Biochemist: The target is a four-helix bundle protein from Sphingobacteriaceae: MRDFKKLEVWKKSHELNLFVYSNLLPKFPLSEHQDLLSQTKKAAFAISSNIVKGCGKFREVDFALYLEAALGAVYELEFCCLLSSDLAYFNSDEQLKTTQLLDEVKAMLIGIIRKINNKRSAGDKRFSLTGL

The starting antibody Fv, numbered sequentially along each chain, is: VH: DVQLQESGPSLVKPSQTLSLTCSVTGDWLQRWHPSWIRKFPGNRLEYMGYVVYFVEAHYNPSLKSRISITRDTSKNQYYLDLNSVTTEDTATYYCANTPGEYWGQGTLVTVSA VL: DIVLTQSPATLSVTPGNSVSLSCRASQSPITVHHWYQQKSHESPRLLIKYEKTEQSGIPSRFSGSGSGTDFTLSINSVETEDFGMYFCQQDTMRNNTFGGGTKLEIK

Structural biologist: All structures and binding effects here are computed with a model, not measured.

Biochemist: What does light-chain methionine 93 to valine do?

Structural biologist: Predicted affinity falls, so the start remains the reference. In CDR-L3, Met93 rests against target Ser22. A short, branched valine may not reach, but the mutant has no reliable pose to confirm that.

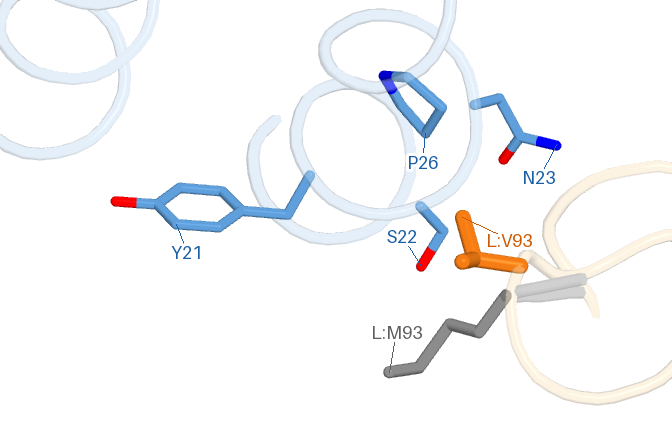
Light-chain methionine 93 to valine near target Tyr21, Ser22, Asn23 and Pro26, with the old side chain gray, the new orange and the target blue. Only one of the repeated predictions is pictured each time, with dashes for its possible hydrogen bonds; some don't hold up in repeat predictions, and the text doesn't count them.

Biochemist: And heavy-chain proline 99 to aspartate, in CDR-H3?

Structural biologist: The modelled interface improves greatly, making this the reference. Proline only grazes target Asn91 and Asp93, whereas aspartate forms a salt bridge with target Lys27, probably outweighing repulsion from nearby Glu94. The pose also shifts: heavy-chain His33 and Val52 leave Lys27, His33 engages target Pro26, and heavy-chain Phe54 gains target Leu30. Heavy-chain Thr98 loses its backbone hydrogen bond to Asn91.

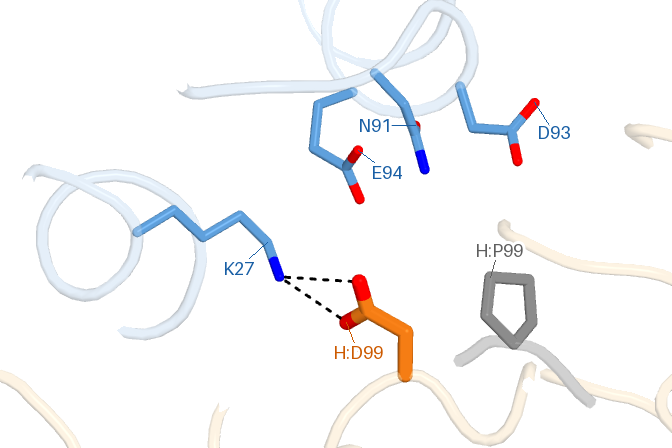
Heavy-chain proline 99 to aspartate, with target Lys27, Asn91, Asp93 and Glu94.

Biochemist: What about heavy-chain tyrosine 53 to arginine with aspartate 99 to serine?

Structural biologist: That is expected to be a much weaker binder than the reference. Tyr53, in CDR-H2, lies against target Leu25, Pro26 and His33, a largely nonpolar patch ill suited to arginine, and serine lacks the charge to pair with Lys27. No dependable pose emerges, and either replacement could be responsible.

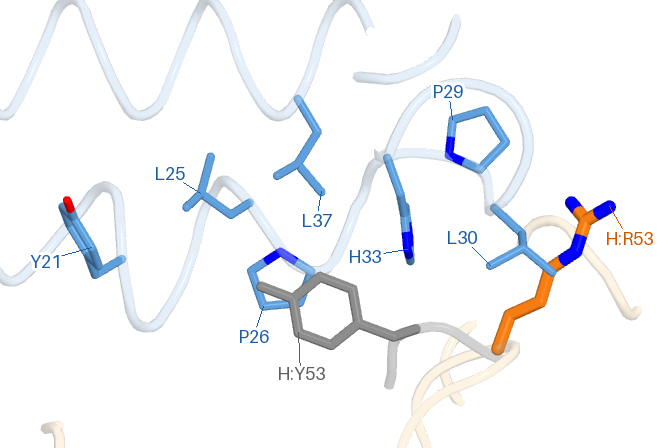
Heavy-chain tyrosine 53 to arginine, overlaid on the earlier pose, with target Leu25, Pro26, His33 and neighbours.

Biochemist: Suppose we pair heavy-chain phenylalanine 54 to serine with glutamate 101 to phenylalanine?

Structural biologist: The mutant scores below the reference. Phe54, in CDR-H2, covers target Pro29 and Leu30, while Glu101, in CDR-H3, hydrogen-bonds to target Asn91. Neither new residue keeps a stable contact. Those losses apparently outweigh removing a negative charge beside target Asp93.

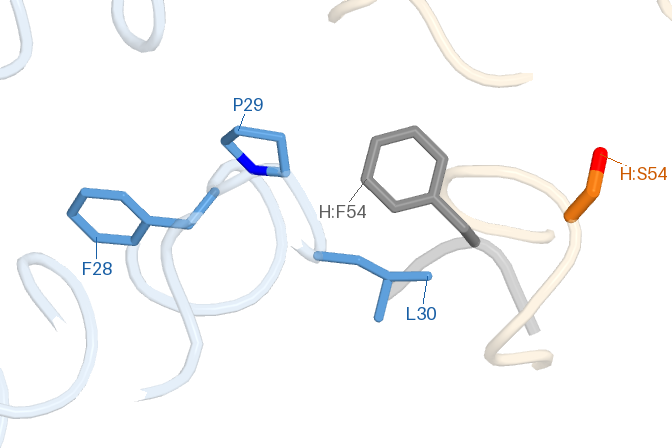
Heavy-chain phenylalanine 54 to serine, with target Phe28, Pro29 and Leu30.

Biochemist: How does heavy-chain aspartate 99 to asparagine fare with light-chain arginine 94 to proline?

Structural biologist: Predicted affinity falls sharply. Asn99 trades the Lys27 salt bridge for a hydrogen bond to target Asn23, which loses its contacts with light-chain Val32 and Asp91. Arg94, in CDR-L3, only brushes target Tyr21, Ser22 and Pro26, and proline makes no lasting contact. The lost charge pair may matter, but proline could also distort its loop.

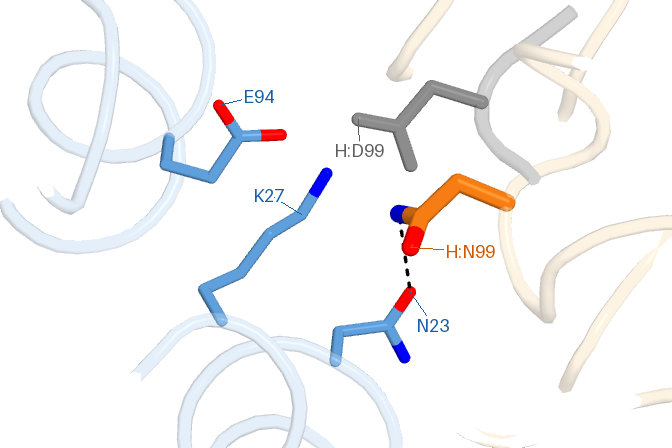
Heavy-chain aspartate 99 to asparagine, with target Asn23, Lys27 and Glu94.

Biochemist: What happens with heavy-chain arginine 31 to lysine, in CDR-H1?

Structural biologist: Predicted binding is essentially unchanged, and the reference stays. Lysine keeps the hydrogen bond to the backbone of target Ala88 but gives up packing against Tyr89 and Phe90. That suggests a long, positive donor matters more than the packing.

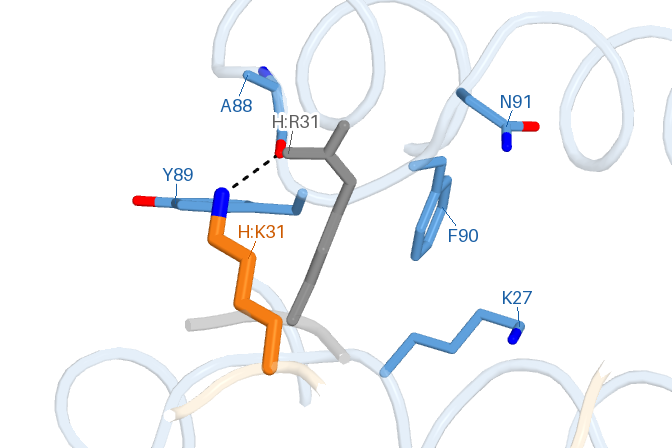
Heavy-chain arginine 31 to lysine, with target Ala88, Tyr89, Phe90 and neighbours.

Biochemist: And heavy-chain arginine 31 to leucine, alongside light-chain threonine 31 to tyrosine?

Structural biologist: The modelled interface deteriorates severely. Leucine's side chain cannot hydrogen-bond to Ala88. Thr31, in CDR-L1, bonds through its backbone to target Lys97, and a bulky tyrosine might crowd that approach. With the pose uncertain, both explanations are conjecture.

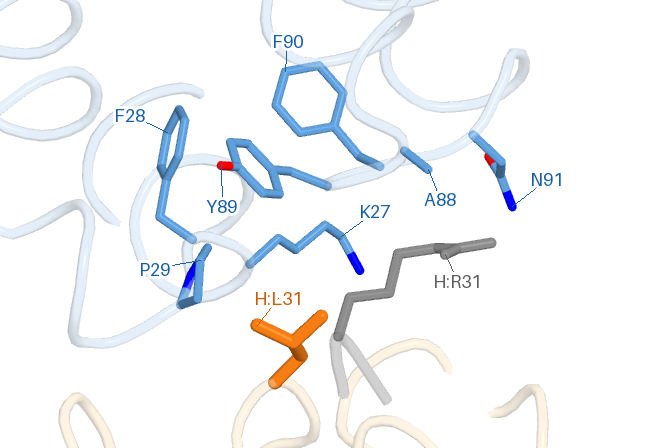
Heavy-chain arginine 31 to leucine, with target Ala88, Tyr89, Phe90 and neighbours.

Biochemist: What of heavy-chain arginine 31 to valine plus phenylalanine 54 to valine?

Structural biologist: Together they are predicted to weaken binding. Val31 has no persistent target contact, and Val54 keeps Leu30 but loses Pro29. Both side chains are probably too short, though their effects cannot be separated.

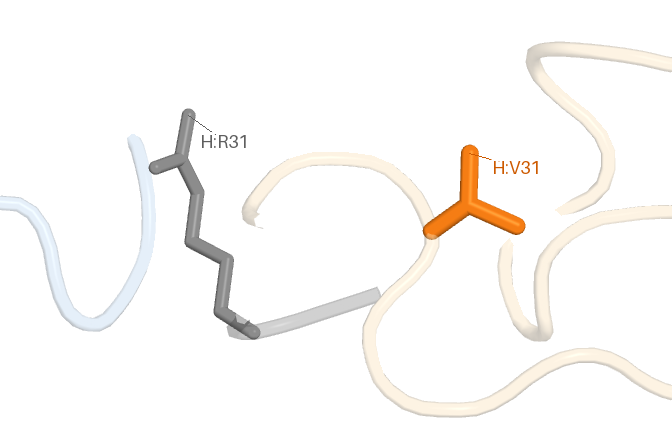
Heavy-chain arginine 31 to valine, with the old binder overlaid on the new pose and no target residue near enough to draw.

Biochemist: How about light-chain lysine 49 to tyrosine, in the framework?

Structural biologist: It scores far below the reference. Lys49 forms salt bridges with target Asp93 and Glu94. The mutant cannot be placed reliably, but a neutral ring presumably fails to complement that acidic pair.

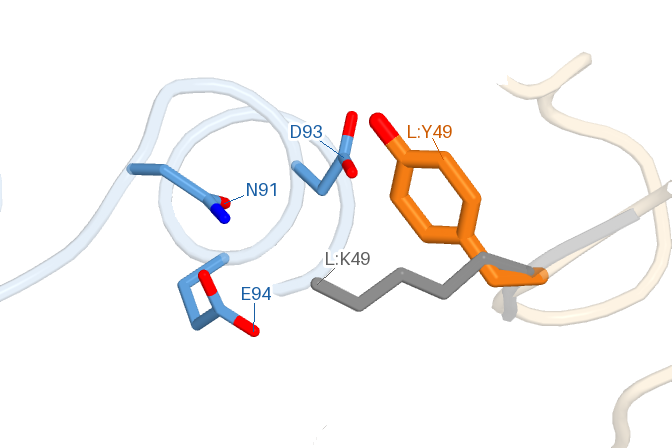
Light-chain lysine 49 to tyrosine, overlaid on the earlier pose, with target Asn91, Asp93 and Glu94.

Biochemist: What does light-chain arginine 94 to asparagine give?

Structural biologist: A much weaker binder is expected, with no trustworthy pose. Arginine's glancing contacts near target Ser22 do not explain so large an effect.

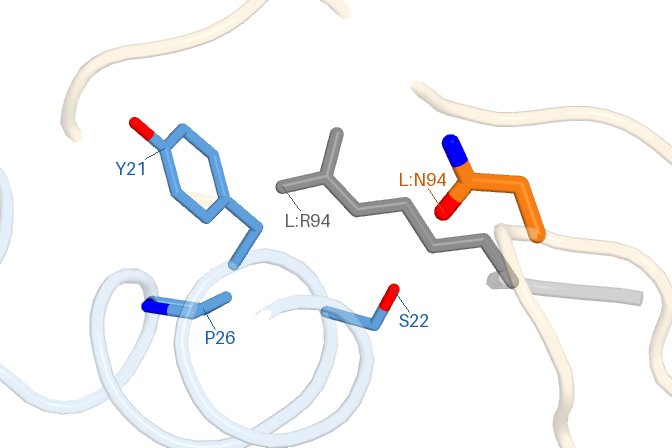
Light-chain arginine 94 to asparagine, with target Tyr21, Ser22 and Pro26.

Biochemist: And light-chain tyrosine 50 to histidine, in CDR-L2?

Structural biologist: Predicted affinity falls steeply. Tyr50 nestles against target Phe19, Asp93, Glu94 and Lys97 and hydrogen-bonds to Glu94. The smaller, more polar histidine probably cannot do both jobs, although its placement is unresolved.

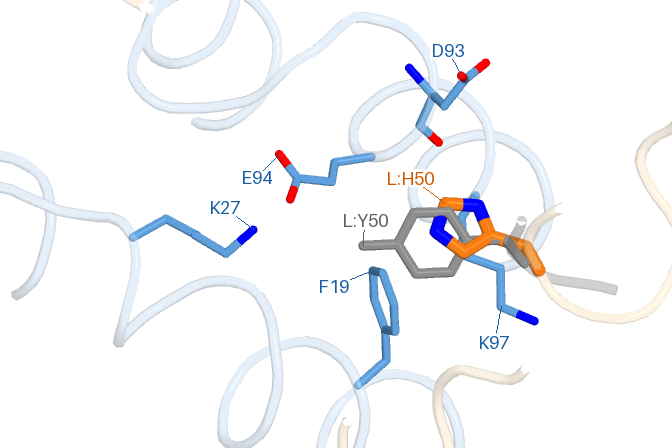
Light-chain tyrosine 50 to histidine, with target Phe19, Lys27, Asp93, Glu94 and Lys97.

Biochemist: What if heavy-chain arginine 31 to asparagine accompanies light-chain valine 32 to leucine?

Structural biologist: The pair is predicted to weaken binding greatly. Asparagine may be too short to reach Ala88. Val32, in CDR-L1, sits against target Phe19 and Asn23, where leucine may be too large. No convincing pose distinguishes these possibilities.

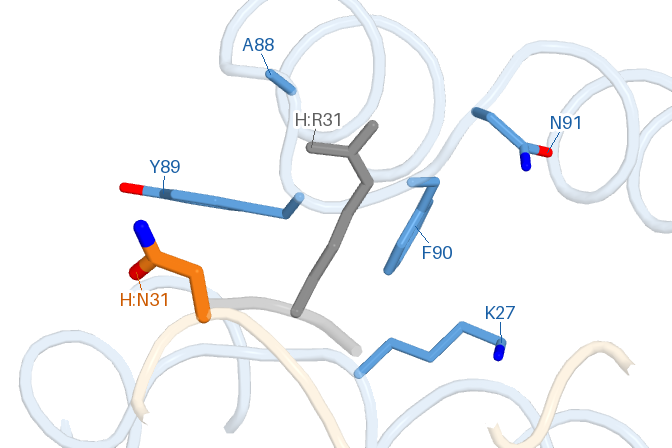
Heavy-chain arginine 31 to asparagine, overlaid on the earlier pose, with target Ala88, Tyr89, Phe90 and neighbours.

Biochemist: How about light-chain threonine 31 to asparagine with lysine 49 to arginine?

Structural biologist: This mutant scores far below the reference and has no settled pose. Arginine keeps the positive charge facing Asp93 and Glu94, so perhaps its broader tip fits badly. Alternatively, asparagine may disturb the loop backbone that bonds to Lys97.

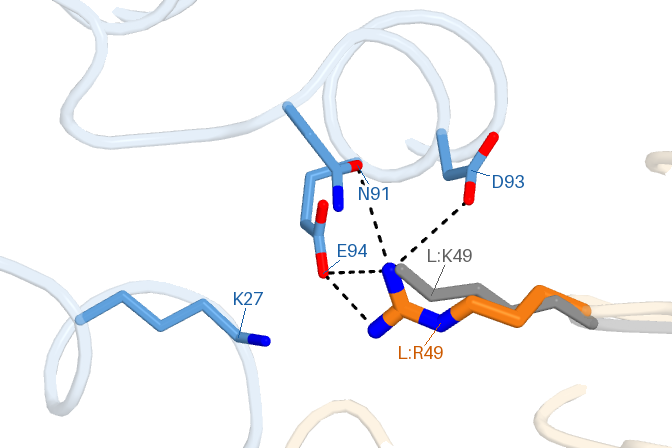
Light-chain lysine 49 to arginine, with target Lys27, Asn91, Asp93 and Glu94.

Biochemist: And heavy-chain tyrosine 53 to phenylalanine with light-chain arginine 94 to phenylalanine?

Structural biologist: Predicted affinity rises, and this becomes the reference. Phe53 keeps target Leu25, Pro26 and His33 and adds Leu37, plausibly because dropping the hydroxyl suits that nonpolar patch. Phe94 settles against target Ser22, which arginine only skims. Light-chain Thr31 also regains packing with target Leu18 and Phe19 and a hydrogen bond to Asn23. Neither replacement can take sole credit.

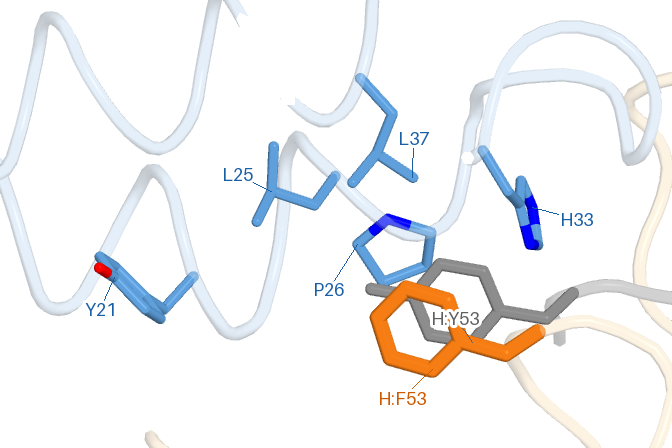
Heavy-chain tyrosine 53 to phenylalanine, with target Tyr21, Leu25, Pro26, His33 and Leu37.

Biochemist: What about heavy-chain histidine 33 to aspartate with phenylalanine 54 to asparagine?

Structural biologist: The modelled interface deteriorates greatly against the new reference. In CDR-H1, His33 hydrogen-bonds to the backbone of target Pro26, and aspartate normally cannot donate such a bond. Asparagine removes the ring covering target Pro29, Leu30 and His33. Either could hurt, and the pose is too uncertain to say which.

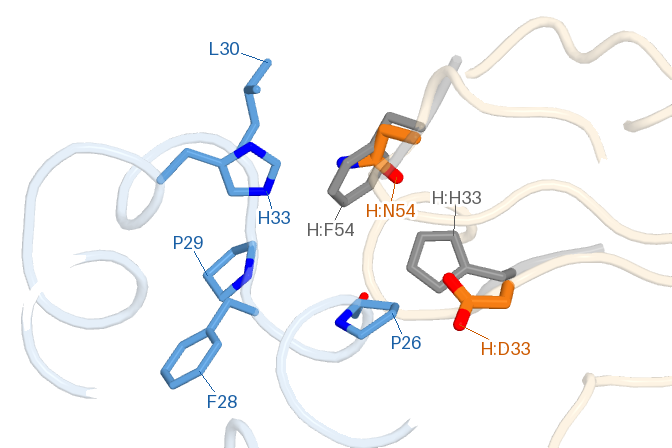
Heavy-chain phenylalanine 54 to asparagine and histidine 33 to aspartate, overlaid on the earlier pose, with target Pro26, Phe28, Pro29, Leu30 and His33.

Biochemist: Which design is best overall?

Structural biologist: The one carrying heavy-chain Asp99 and Phe53 with light-chain Phe94. It is expected to bind far more strongly than the start, though its modelled interface is only moderately certain.

Its sequence is: VH: DVQLQESGPSLVKPSQTLSLTCSVTGDWLQRWHPSWIRKFPGNRLEYMGYVVFFVEAHYNPSLKSRISITRDTSKNQYYLDLNSVTTEDTATYYCANTDGEYWGQGTLVTVSA VL: DIVLTQSPATLSVTPGNSVSLSCRASQSPITVHHWYQQKSHESPRLLIKYEKTEQSGIPSRFSGSGSGTDFTLSINSVETEDFGMYFCQQDTMFNNTFGGGTKLEIK

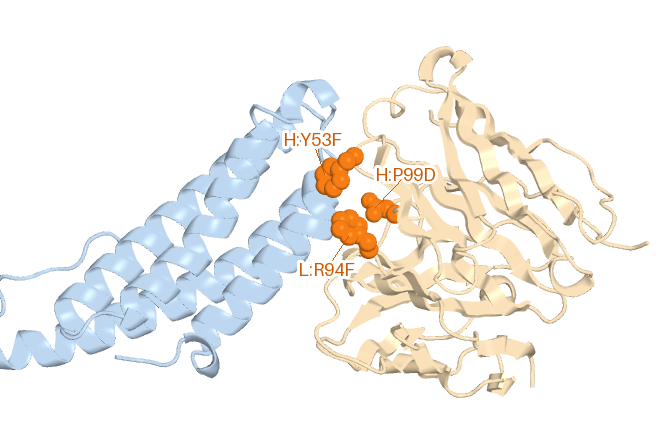
The final complex, with the target pale blue, the binder pale orange and the side chains that differ from the start as orange spheres.

Biochemist: So what does this target want from a binder?

Structural biologist: The predictions favor matched charges: aspartate at heavy-chain 99 facing target Lys27, and lysine at light-chain 49 facing Asp93 and Glu94, with light-chain Tyr50 spanning that acidic pair and target Phe19. They favor phenylalanines at heavy-chain 53 and 54 over the patch running from target Leu25 to Leu37, and a long, positive donor at heavy-chain 31 for the Ala88 backbone. Light-chain 93 prefers methionine to valine, and phenylalanine at 94 appears to suit target Ser22.

They disfavor tyrosine at light-chain 49, histidine at 50 and asparagine at 94. Paired replacements give more tentative warnings: avoid neutralizing heavy-chain Asp99, shortening heavy-chain Arg31, swapping the CDR-H2 rings for small or polar side chains, replacing heavy-chain His33 with an acid, or enlarging light-chain Thr31 and Val32.